A nanobody against an archaeal AbrB/MazE/SpoVT family domain

The surface covered by the nanobody consisted mostly of loops and the neighboring strands, where acidic and basic side chains lay beside a small hydrophobic patch. It belonged to an AbrB/MazE/SpoVT family DNA-binding domain-containing protein from Methanosarcinales. All structures and binding effects described here were computed estimates and would need to be confirmed by experiment.

Target sequence: MVDNEVKDFINREDRDFRVCTSCSGPVLVPLDMARAKPSDIEIKVGDNTLFVSIVMARYTRRIHKSMLDQYMWLLENGQGCELD

Starting nanobody: QVQLQESGGGLVQAGGSLTLSCAVSGLVSSVKVMGWFRQAPGKEREFVAAIRWASGSTYYTDSVKGRFTISRDNAKNTVFLQMNSLKPEDTAVYYCAALRYNLGDLRRGPDEYDYWGQGTQVTVSS

Co-folded model of the target and the binder:
Amino acid sequence: MVDNEVKDFINREDRDFRVCTSCSGPVLVPLDMARAKPSDIEIKVGDNTLFVSIVMARYTRRIHKSMLDQYMWLLENGQGCELD
Amino acid sequence: QVQLQESGGGLVQAGGSLTLSCAVSGLVSSVKVMGWFRQAPGKEREFVAAIRWASGSTYYTDSVKGRFTISRDNAKNTVFLQMNSLKPEDTAVYYCAALRYNLGDLRRGPDEYDYWGQGTQVTVSS
Repeated sequence: MVDNEVKDFINREDRDFRVCTSCSGPVLVPLDMARAKPSDIEIKVGDNTLFVSIVMARYTRRIHKSMLDQYMWLLENGQGCELD
Repeated sequence: QVQLQESGGGLVQAGGSLTLSCAVSGLVSSVKVMGWFRQAPGKEREFVAAIRWASGSTYYTDSVKGRFTISRDNAKNTVFLQMNSLKPEDTAVYYCAALRYNLGDLRRGPDEYDYWGQGTQVTVSS
């Protein structure tokens, strides 16, 4: 399940995104920041693809707006650690 | 697997026009971005233009803006490069390329594209 706010954001951005793990928890980022892996789960969102790391898919069934909020925080404050 | 085949190259006088085609076959549903690159003798392969397959958004390198138009025919799985007002410095082998990811910036280097055609020669005489 992908929150409507996340779907709307991806559609407005018109590009592919990935949900991955940061040291501050799960985060939604564009593929420019973290490229998809062969093991990722693919979810279609309009004309774009949302990639979800297999690790994240194991622990959550919902792509929550909080993961988008974490991305916005990253943009404002800089990337402090690696993205998985 | 995606296969790309360019056609439409040839010899043309400066100021002339030429249309290149790139036929896309195989797993065409996996293609998110199509691009055109060119390589002049003794030079590196350089970005010319790209198009997002679904939305139709385009990007052009500065030296071709206003002269070249990238377009697509989704029904025929074909991408075109309409080249107008051709100059001798446009002489190169032209390649189409396909990218499986819809990235935020369409201007990408050749190493980021997943599939390539064999190229078609364009020669512009003075």

Residues are numbered sequentially along each chain, not by an antibody scheme. The starting design, which served as the first lead, used CDR1 and CDR2 to reach the target's Asp14, Asp16, Asp47 and Thr49. Its CDR3 ran along target residues 14 to 16 and extended to Leu31, Asp32, Arg35 and Phe51.

The first trial combined K32V, S57R and E112Y. The binder's Lys32 had formed a salt bridge with target Asp16 and a hydrogen bond to target Thr49, Ser57 had grazed target Asp14, and Glu112 had paired with target Arg35. The variant was predicted to bind far worse. It had no reliable pose, so new contacts could not be assigned, but giving up complementary charges at both 32 and 112 was a plausible cause.

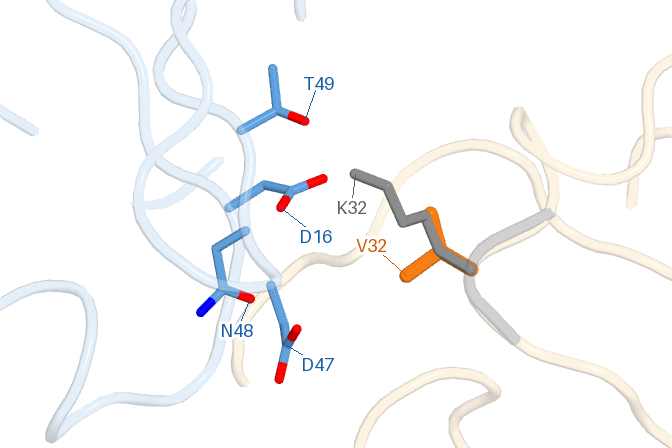
K32V laid onto the earlier pose near target Asp16 and Thr49, with the old side chain gray, the new one orange and target residues blue. Each close-up shows one of several predicted models, with close polar atoms joined by dashes; some don't hold up in repeat predictions, and the text doesn't count them.

Trial 2 made S57T, Y101V and L103G. Ser57 lay at the margin, whereas Tyr101 rested on the target's Leu31 and Phe51, and Leu103 also on Leu31. Together the substitutions were expected to hurt greatly, and the pose became uncertain. Shrinking both CDR3 side chains probably left the hydrophobic patch poorly covered.

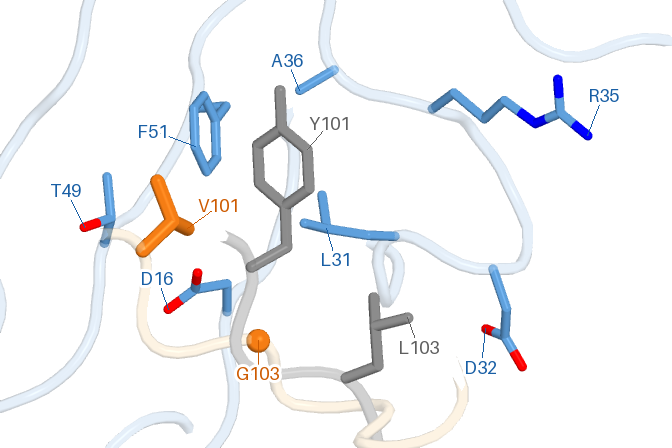
Y101V and L103G beside target Leu31 and Phe51.

In trial 3, Tyr101 was replaced along with Arg52, which brushed target Asp14, and Gly104, which brushed target Arg15 and Asp32. This variant, R52F, Y101N and G104N, was expected to be a much weaker binder. No dependable complex emerged. A small polar amide seemed a poor substitute for a ring on nonpolar surface, although the other substitutions may have contributed.

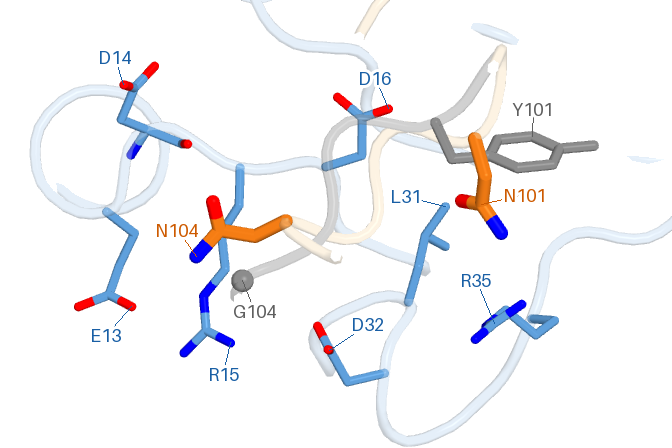
Y101N and G104N laid onto the earlier pose near target Arg15, Leu31 and Asp32.

Trial 4 paired S55R with G104V. Ser55 had hydrogen-bonded to target Asp14, while Gly104 had made only glancing contact. The design was predicted to bind far better and became the current lead. Arg55 lay against Asp14, formed a salt bridge with it and reached the backbone of target Asn11. Val104 packed against the target's Arg15, Pro30 and Asp32, with a backbone hydrogen bond to Asp32. Target Arg15 also gained a hydrogen bond from the binder's Tyr59 and contact with Arg52, despite the latter's like charge. Either the new ion pair or the added packing could have explained the gain.

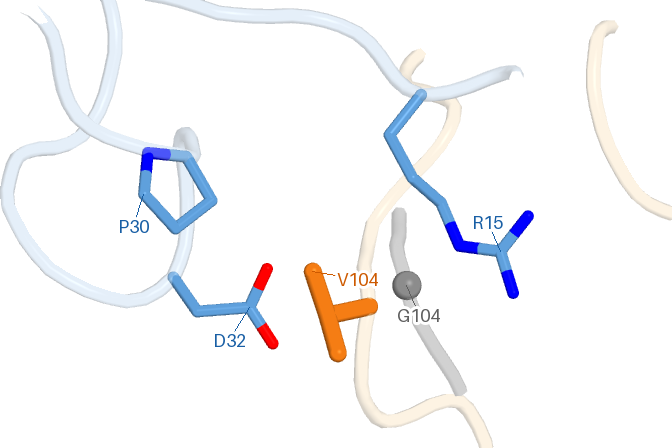
G104V beside target Arg15, Pro30 and Asp32.

Trial 5 introduced A54E, R55I and R108N into this lead. Ala54 had sat against target Asp47, Arg55 had engaged target Asp14 and Asn11, and Arg108 now scarcely reached target Asp32. Much worse binding was predicted, with no trustworthy pose. Removing a positive charge and adding a negative one probably made CDR2 a poor match for the aspartates facing it.

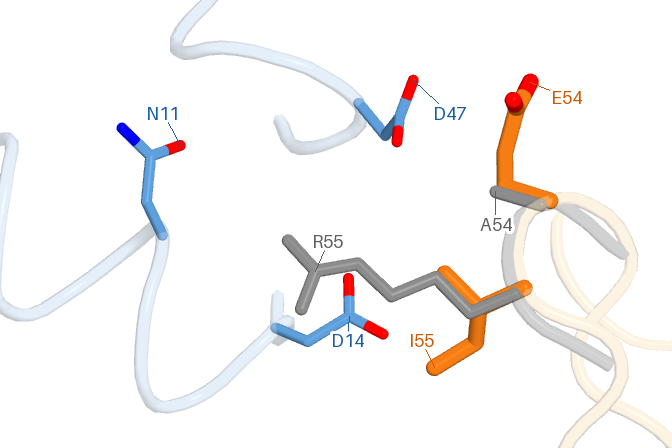
R55I and A54E laid onto the earlier pose near target Asn11, Asp14 and Asp47.

N102D and E112Q followed in trial 6. Asn102 had hydrogen-bonded to the target's Asp14 backbone and Asn48, packed on Arg15 and Asp16, and paired its main chain with that of Asp16. Glu112 had been bridged to target Arg35. The pair was expected to hurt badly, and the complex could not be placed with confidence. Aspartate resembles asparagine in shape but lacks its side-chain hydrogen-bond donor and would bring negative charge into an acidic loop, while glutamine cannot form a salt bridge.

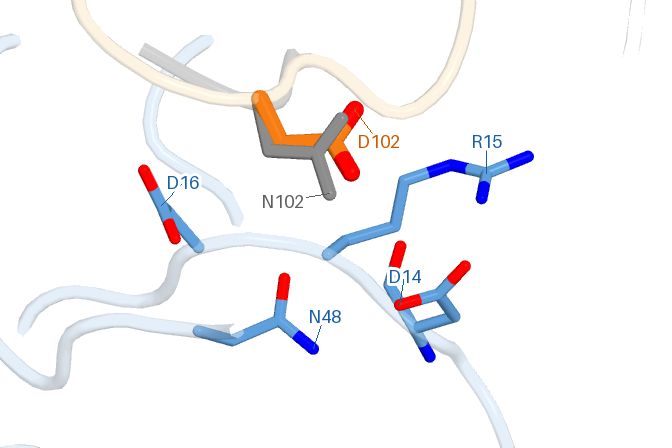
N102D laid onto the earlier pose among target Asp14, Arg15, Asp16 and Asn48.

Trial 7 tested K32R and Y101D, altering the lysine that held target Asp16 and Thr49 and the tyrosine on target Leu31 and Phe51. A far weaker binder was expected, and its pose was unresolved. A carboxylate on the hydrophobic patch was the more obvious liability, so the result said little about whether arginine could stand in for lysine.

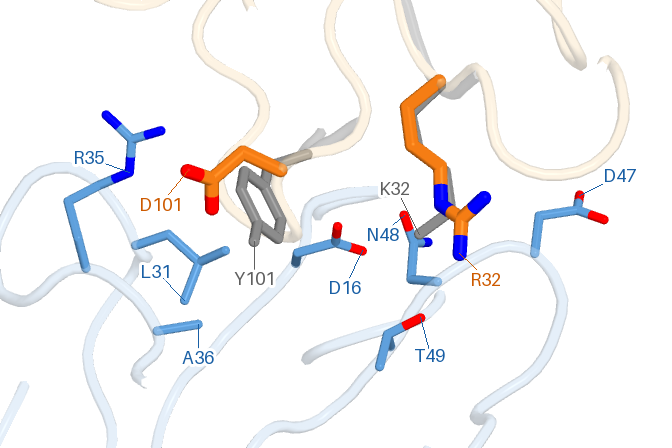
K32R and Y101D laid onto the earlier pose near target Asp16, Leu31 and Thr49.

In trial 8, Y59P removed the hydroxyl bonded to target Arg15, and Y101W enlarged the ring on target Leu31 and Phe51. The variant was predicted to bind much worse and lacked a credible pose. Proline may have disturbed the strand flanking CDR2, or tryptophan may have been too bulky.

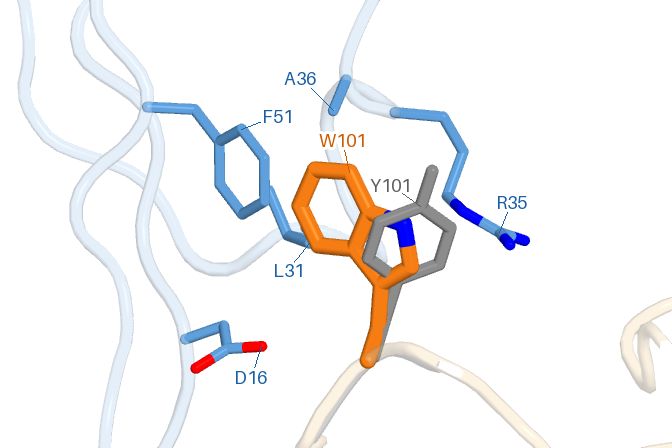
Y101W laid onto the earlier pose beside target Leu31 and Phe51.

Trial 9 comprised R55G, L103V and D105E. Arg55 had held target Asp14 and Asn11, Leu103 had packed on the target's Leu31, Asp32 and Arg35, and the backbone of Asp105 had bonded to that same Asp32. These substitutions were expected to hurt severely. With no settled pose to inspect, the lost charge at 55 and the shorter reach at 103 were the likeliest explanations.

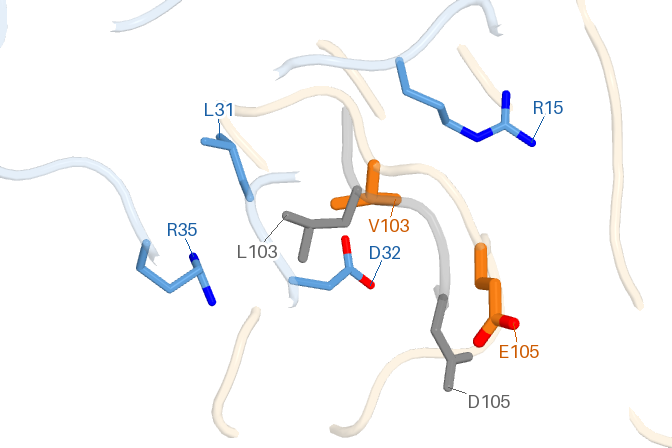
L103V and D105E laid onto the earlier pose near target Leu31, Asp32 and Arg35.

Trial 10 brought L99D, L103Y and V104G. Leu99 had no steady contact, Leu103 covered the target's Leu31, Asp32 and Arg35, and Val104 lay on its Arg15, Pro30 and Asp32. The result was expected to be a much stronger binder and became the current lead, retaining Arg55. Tyr103 packed on target Leu31 and Arg35, while Gly104 barely met the target and Asp99 made no lasting contact. The binder's Arg52 left target Arg15 for a salt bridge with Asp14 and a hydrogen bond to the Asp47 backbone. Lys32 gained packing on target Asn48, and Tyr59 lost its bond to Arg15.

An aromatic ring can suit both a leucine and the flat face of an arginine, and Arg52 had traded repulsion for attraction. Both may have helped, but no substitution could be credited alone. Valine at 104 was evidently dispensable in this setting.

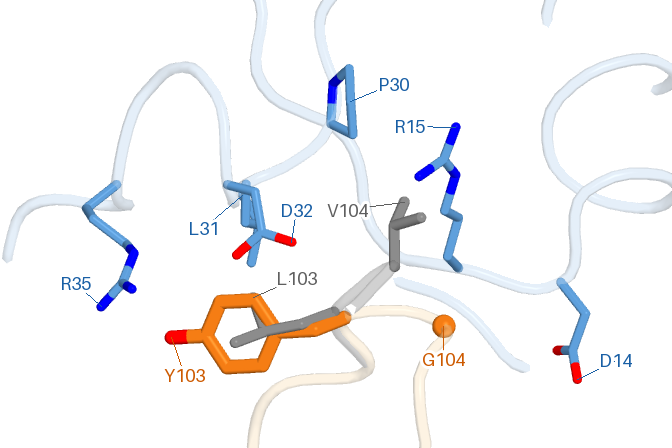
L103Y and V104G near target Arg15, Pro30, Leu31, Asp32 and Arg35.

Trial 11 applied R52L, G104P and E112N to the new lead. Arg52 had linked the target's Asp14, Asp47 and Asn48, Gly104 had skimmed its Asp14 and Arg15, and Glu112 had paired with its Arg35. Binding was predicted to be far worse, without a convincing pose. The variant gave up ion pairs at both 52 and 112, and proline may also have constrained CDR3 unfavorably.

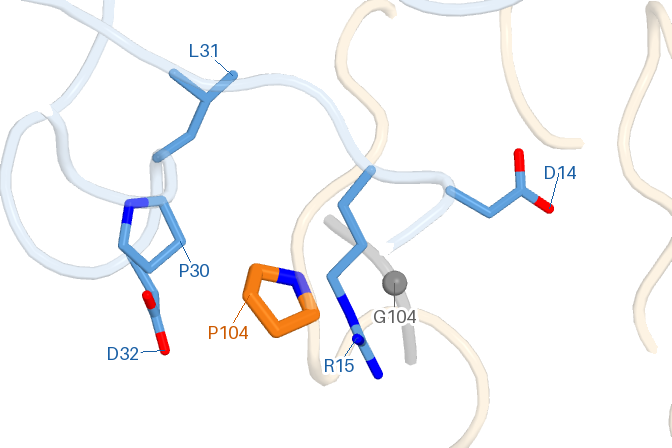
G104P near target Asp14, Arg15 and Asp32.

Y103A and R108L made up trial 12. Tyr103 had covered target Leu31 and Arg35, and Arg108 was again bridged to target Asp32, though close to the like charge of Arg35. The variant was expected to be a far weaker binder, and its placement was doubtful. Any relief of repulsion was apparently outweighed by losing the ring and the salt bridge.

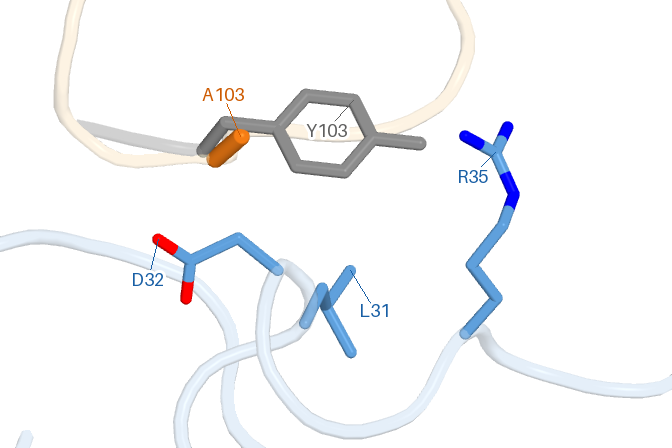
Y103A beside target Leu31, Asp32 and Arg35.

Trial 13 joined R55S, Y103G and E112Y. Arg55 by then bridged both Asp14 and Asp47 of the target, Tyr103 lay on its Leu31 and Arg35, and Glu112 balanced the charge of Arg35. This set was predicted to bind much worse and yielded no firm pose. The likely reason was a simultaneous loss of grip at the acidic cluster and around Arg35.

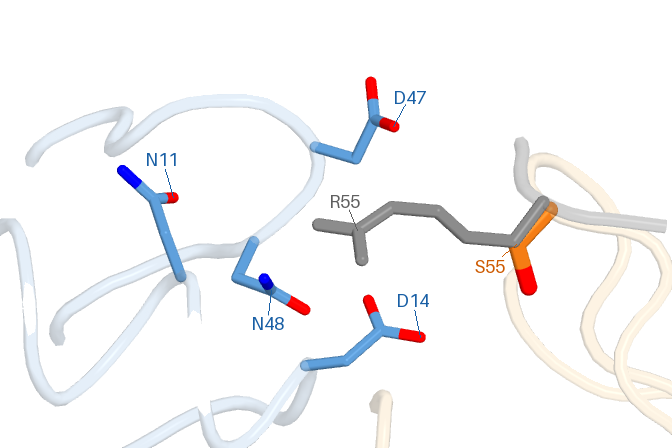
R55S near target Asn11, Asp14, Asp47 and Asn48.

For trial 14, Y101N replaced the ring spanning the target's Leu31, Ala36 and Phe51, and R108S replaced the partner of target Asp32. They were expected to hurt considerably. In the modelled complex, Asn101 reached only Leu31, Ser108 had no steady contact, and Lys32 no longer packed on target Asn48. The shorter side chains seemed unable to span the distances their predecessors had.

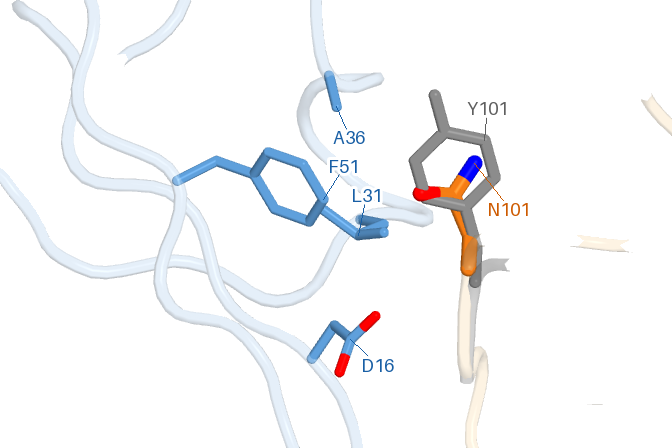
Y101N beside target Leu31, Ala36 and Phe51.

Trial 15 carried K32L, R100Y and N102Y. Lys32 had touched the target's Asp16, Asn48 and Thr49, Arg100 had formed a salt bridge with its Glu42, and Asn102 had bonded to its Asp14, Asp16 and Asn48. Far worse binding was predicted, and no pose was well supported. The variant shed positive charges facing acidic residues, and a tyrosine probably fitted poorly in the close polar network of Asn102.

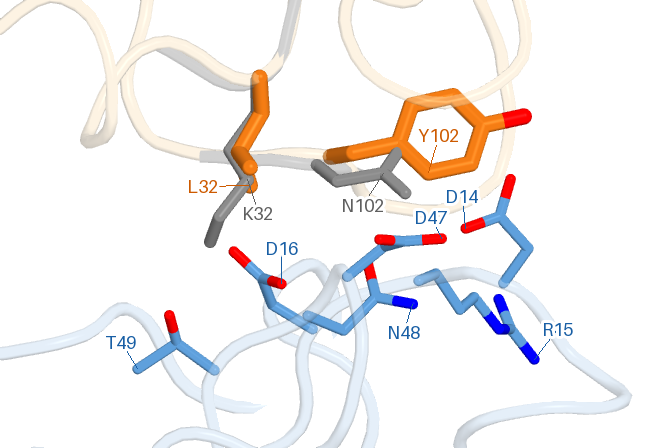
N102Y and K32L laid onto the earlier pose near target Asp14, Asp16, Asn48 and Thr49.

In trial 16, K32N and N102D altered the same contacts around target Asp16 and Asn48, and A54K replaced the methyl group against target Asp47. A much weaker binder was expected, again with an uncertain pose. Lysine at 54 might have complemented Asp47, but any benefit was presumably overwhelmed by its bulk or by the less favorable charges at 32 and 102.

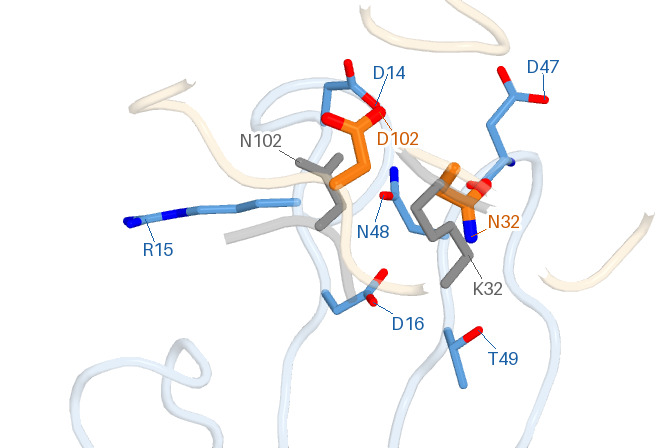
N102D and K32N laid onto the earlier pose near target Asp14, Asp16 and Asn48.

Trial 17 combined R55S, Y101V and E112Y, replacing the salt bridges to the target's Asp14, Asp47 and Arg35 and the ring on its Leu31, Ala36 and Phe51. The design was predicted to bind far worse. Val101 packed on target Asp16, Leu31 and Phe51, and Tyr112 on target Arg35, but Ser55 made no stable contact. Arg52 lost its hydrogen bonds to target Asp47 and Asn48, and Lys32 its packing on Asn48. The remaining nonpolar contact apparently could not make up for the weakened polar network.

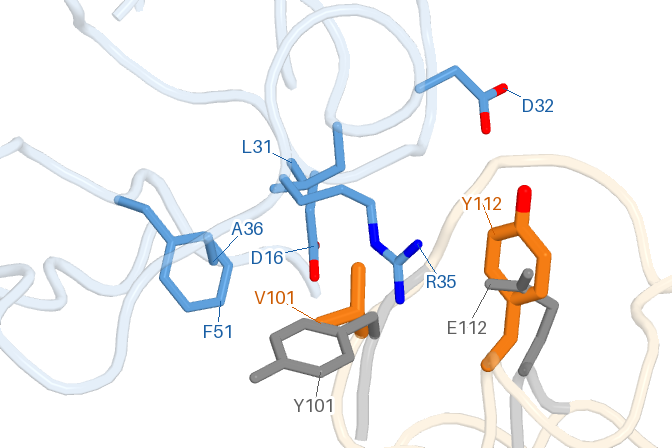
Y101V and E112Y near target Asp16, Leu31, Arg35 and Phe51.

The best design was therefore that of trial 10, which differed from the start by S55R, L99D and L103Y. It had a confidently modelled interface and was expected to be a far stronger binder than the starting nanobody.

Final nanobody: QVQLQESGGGLVQAGGSLTLSCAVSGLVSSVKVMGWFRQAPGKEREFVAAIRWARGSTYYTDSVKGRFTISRDNAKNTVFLQMNSLKPEDTAVYYCAADRYNYGDLRRGPDEYDYWGQGTQVTVSS

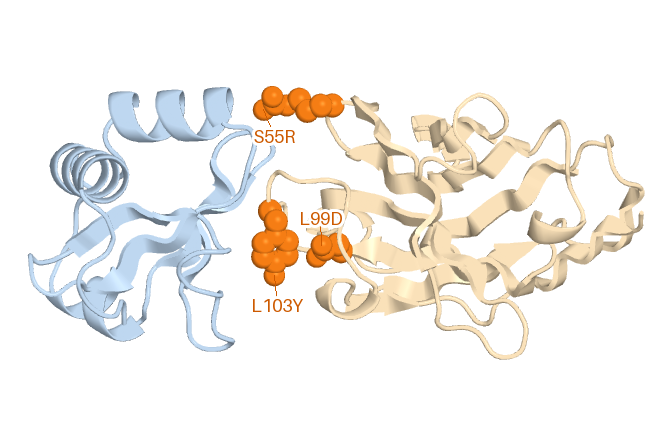
The final complex, with the target pale blue, the binder pale orange and the side chains that differ from the start as orange spheres.

Because substitutions were always made in groups, the preferences at single positions remained inferences. The predictions favored positive side chains facing the target's acidic residues: Lys32 at Asp16, Arg52 at Asp14, Arg55 at Asp14 and Asp47, Arg100 at Glu42, and Arg108 at Asp32. The binder's Glu112 supplied the opposite charge for target Arg35. They also favored a neutral amide, Asn102, against the target's loop from Asp14 to Asp16, and tyrosines at 101 and 103 over the patch around target Leu31. A small alanine sufficed at 54, glycine and valine each appeared in a lead at 104, and the contacts left the role of Asp99 unexplained.

The predictions argued against removing salt bridges, placing acids at 54, 101 or 102, shrinking the side chains at 101 and 103, and introducing proline at 59 or 104. The binder they favored matched the target's charges and covered its small hydrophobic patch with aromatic rings.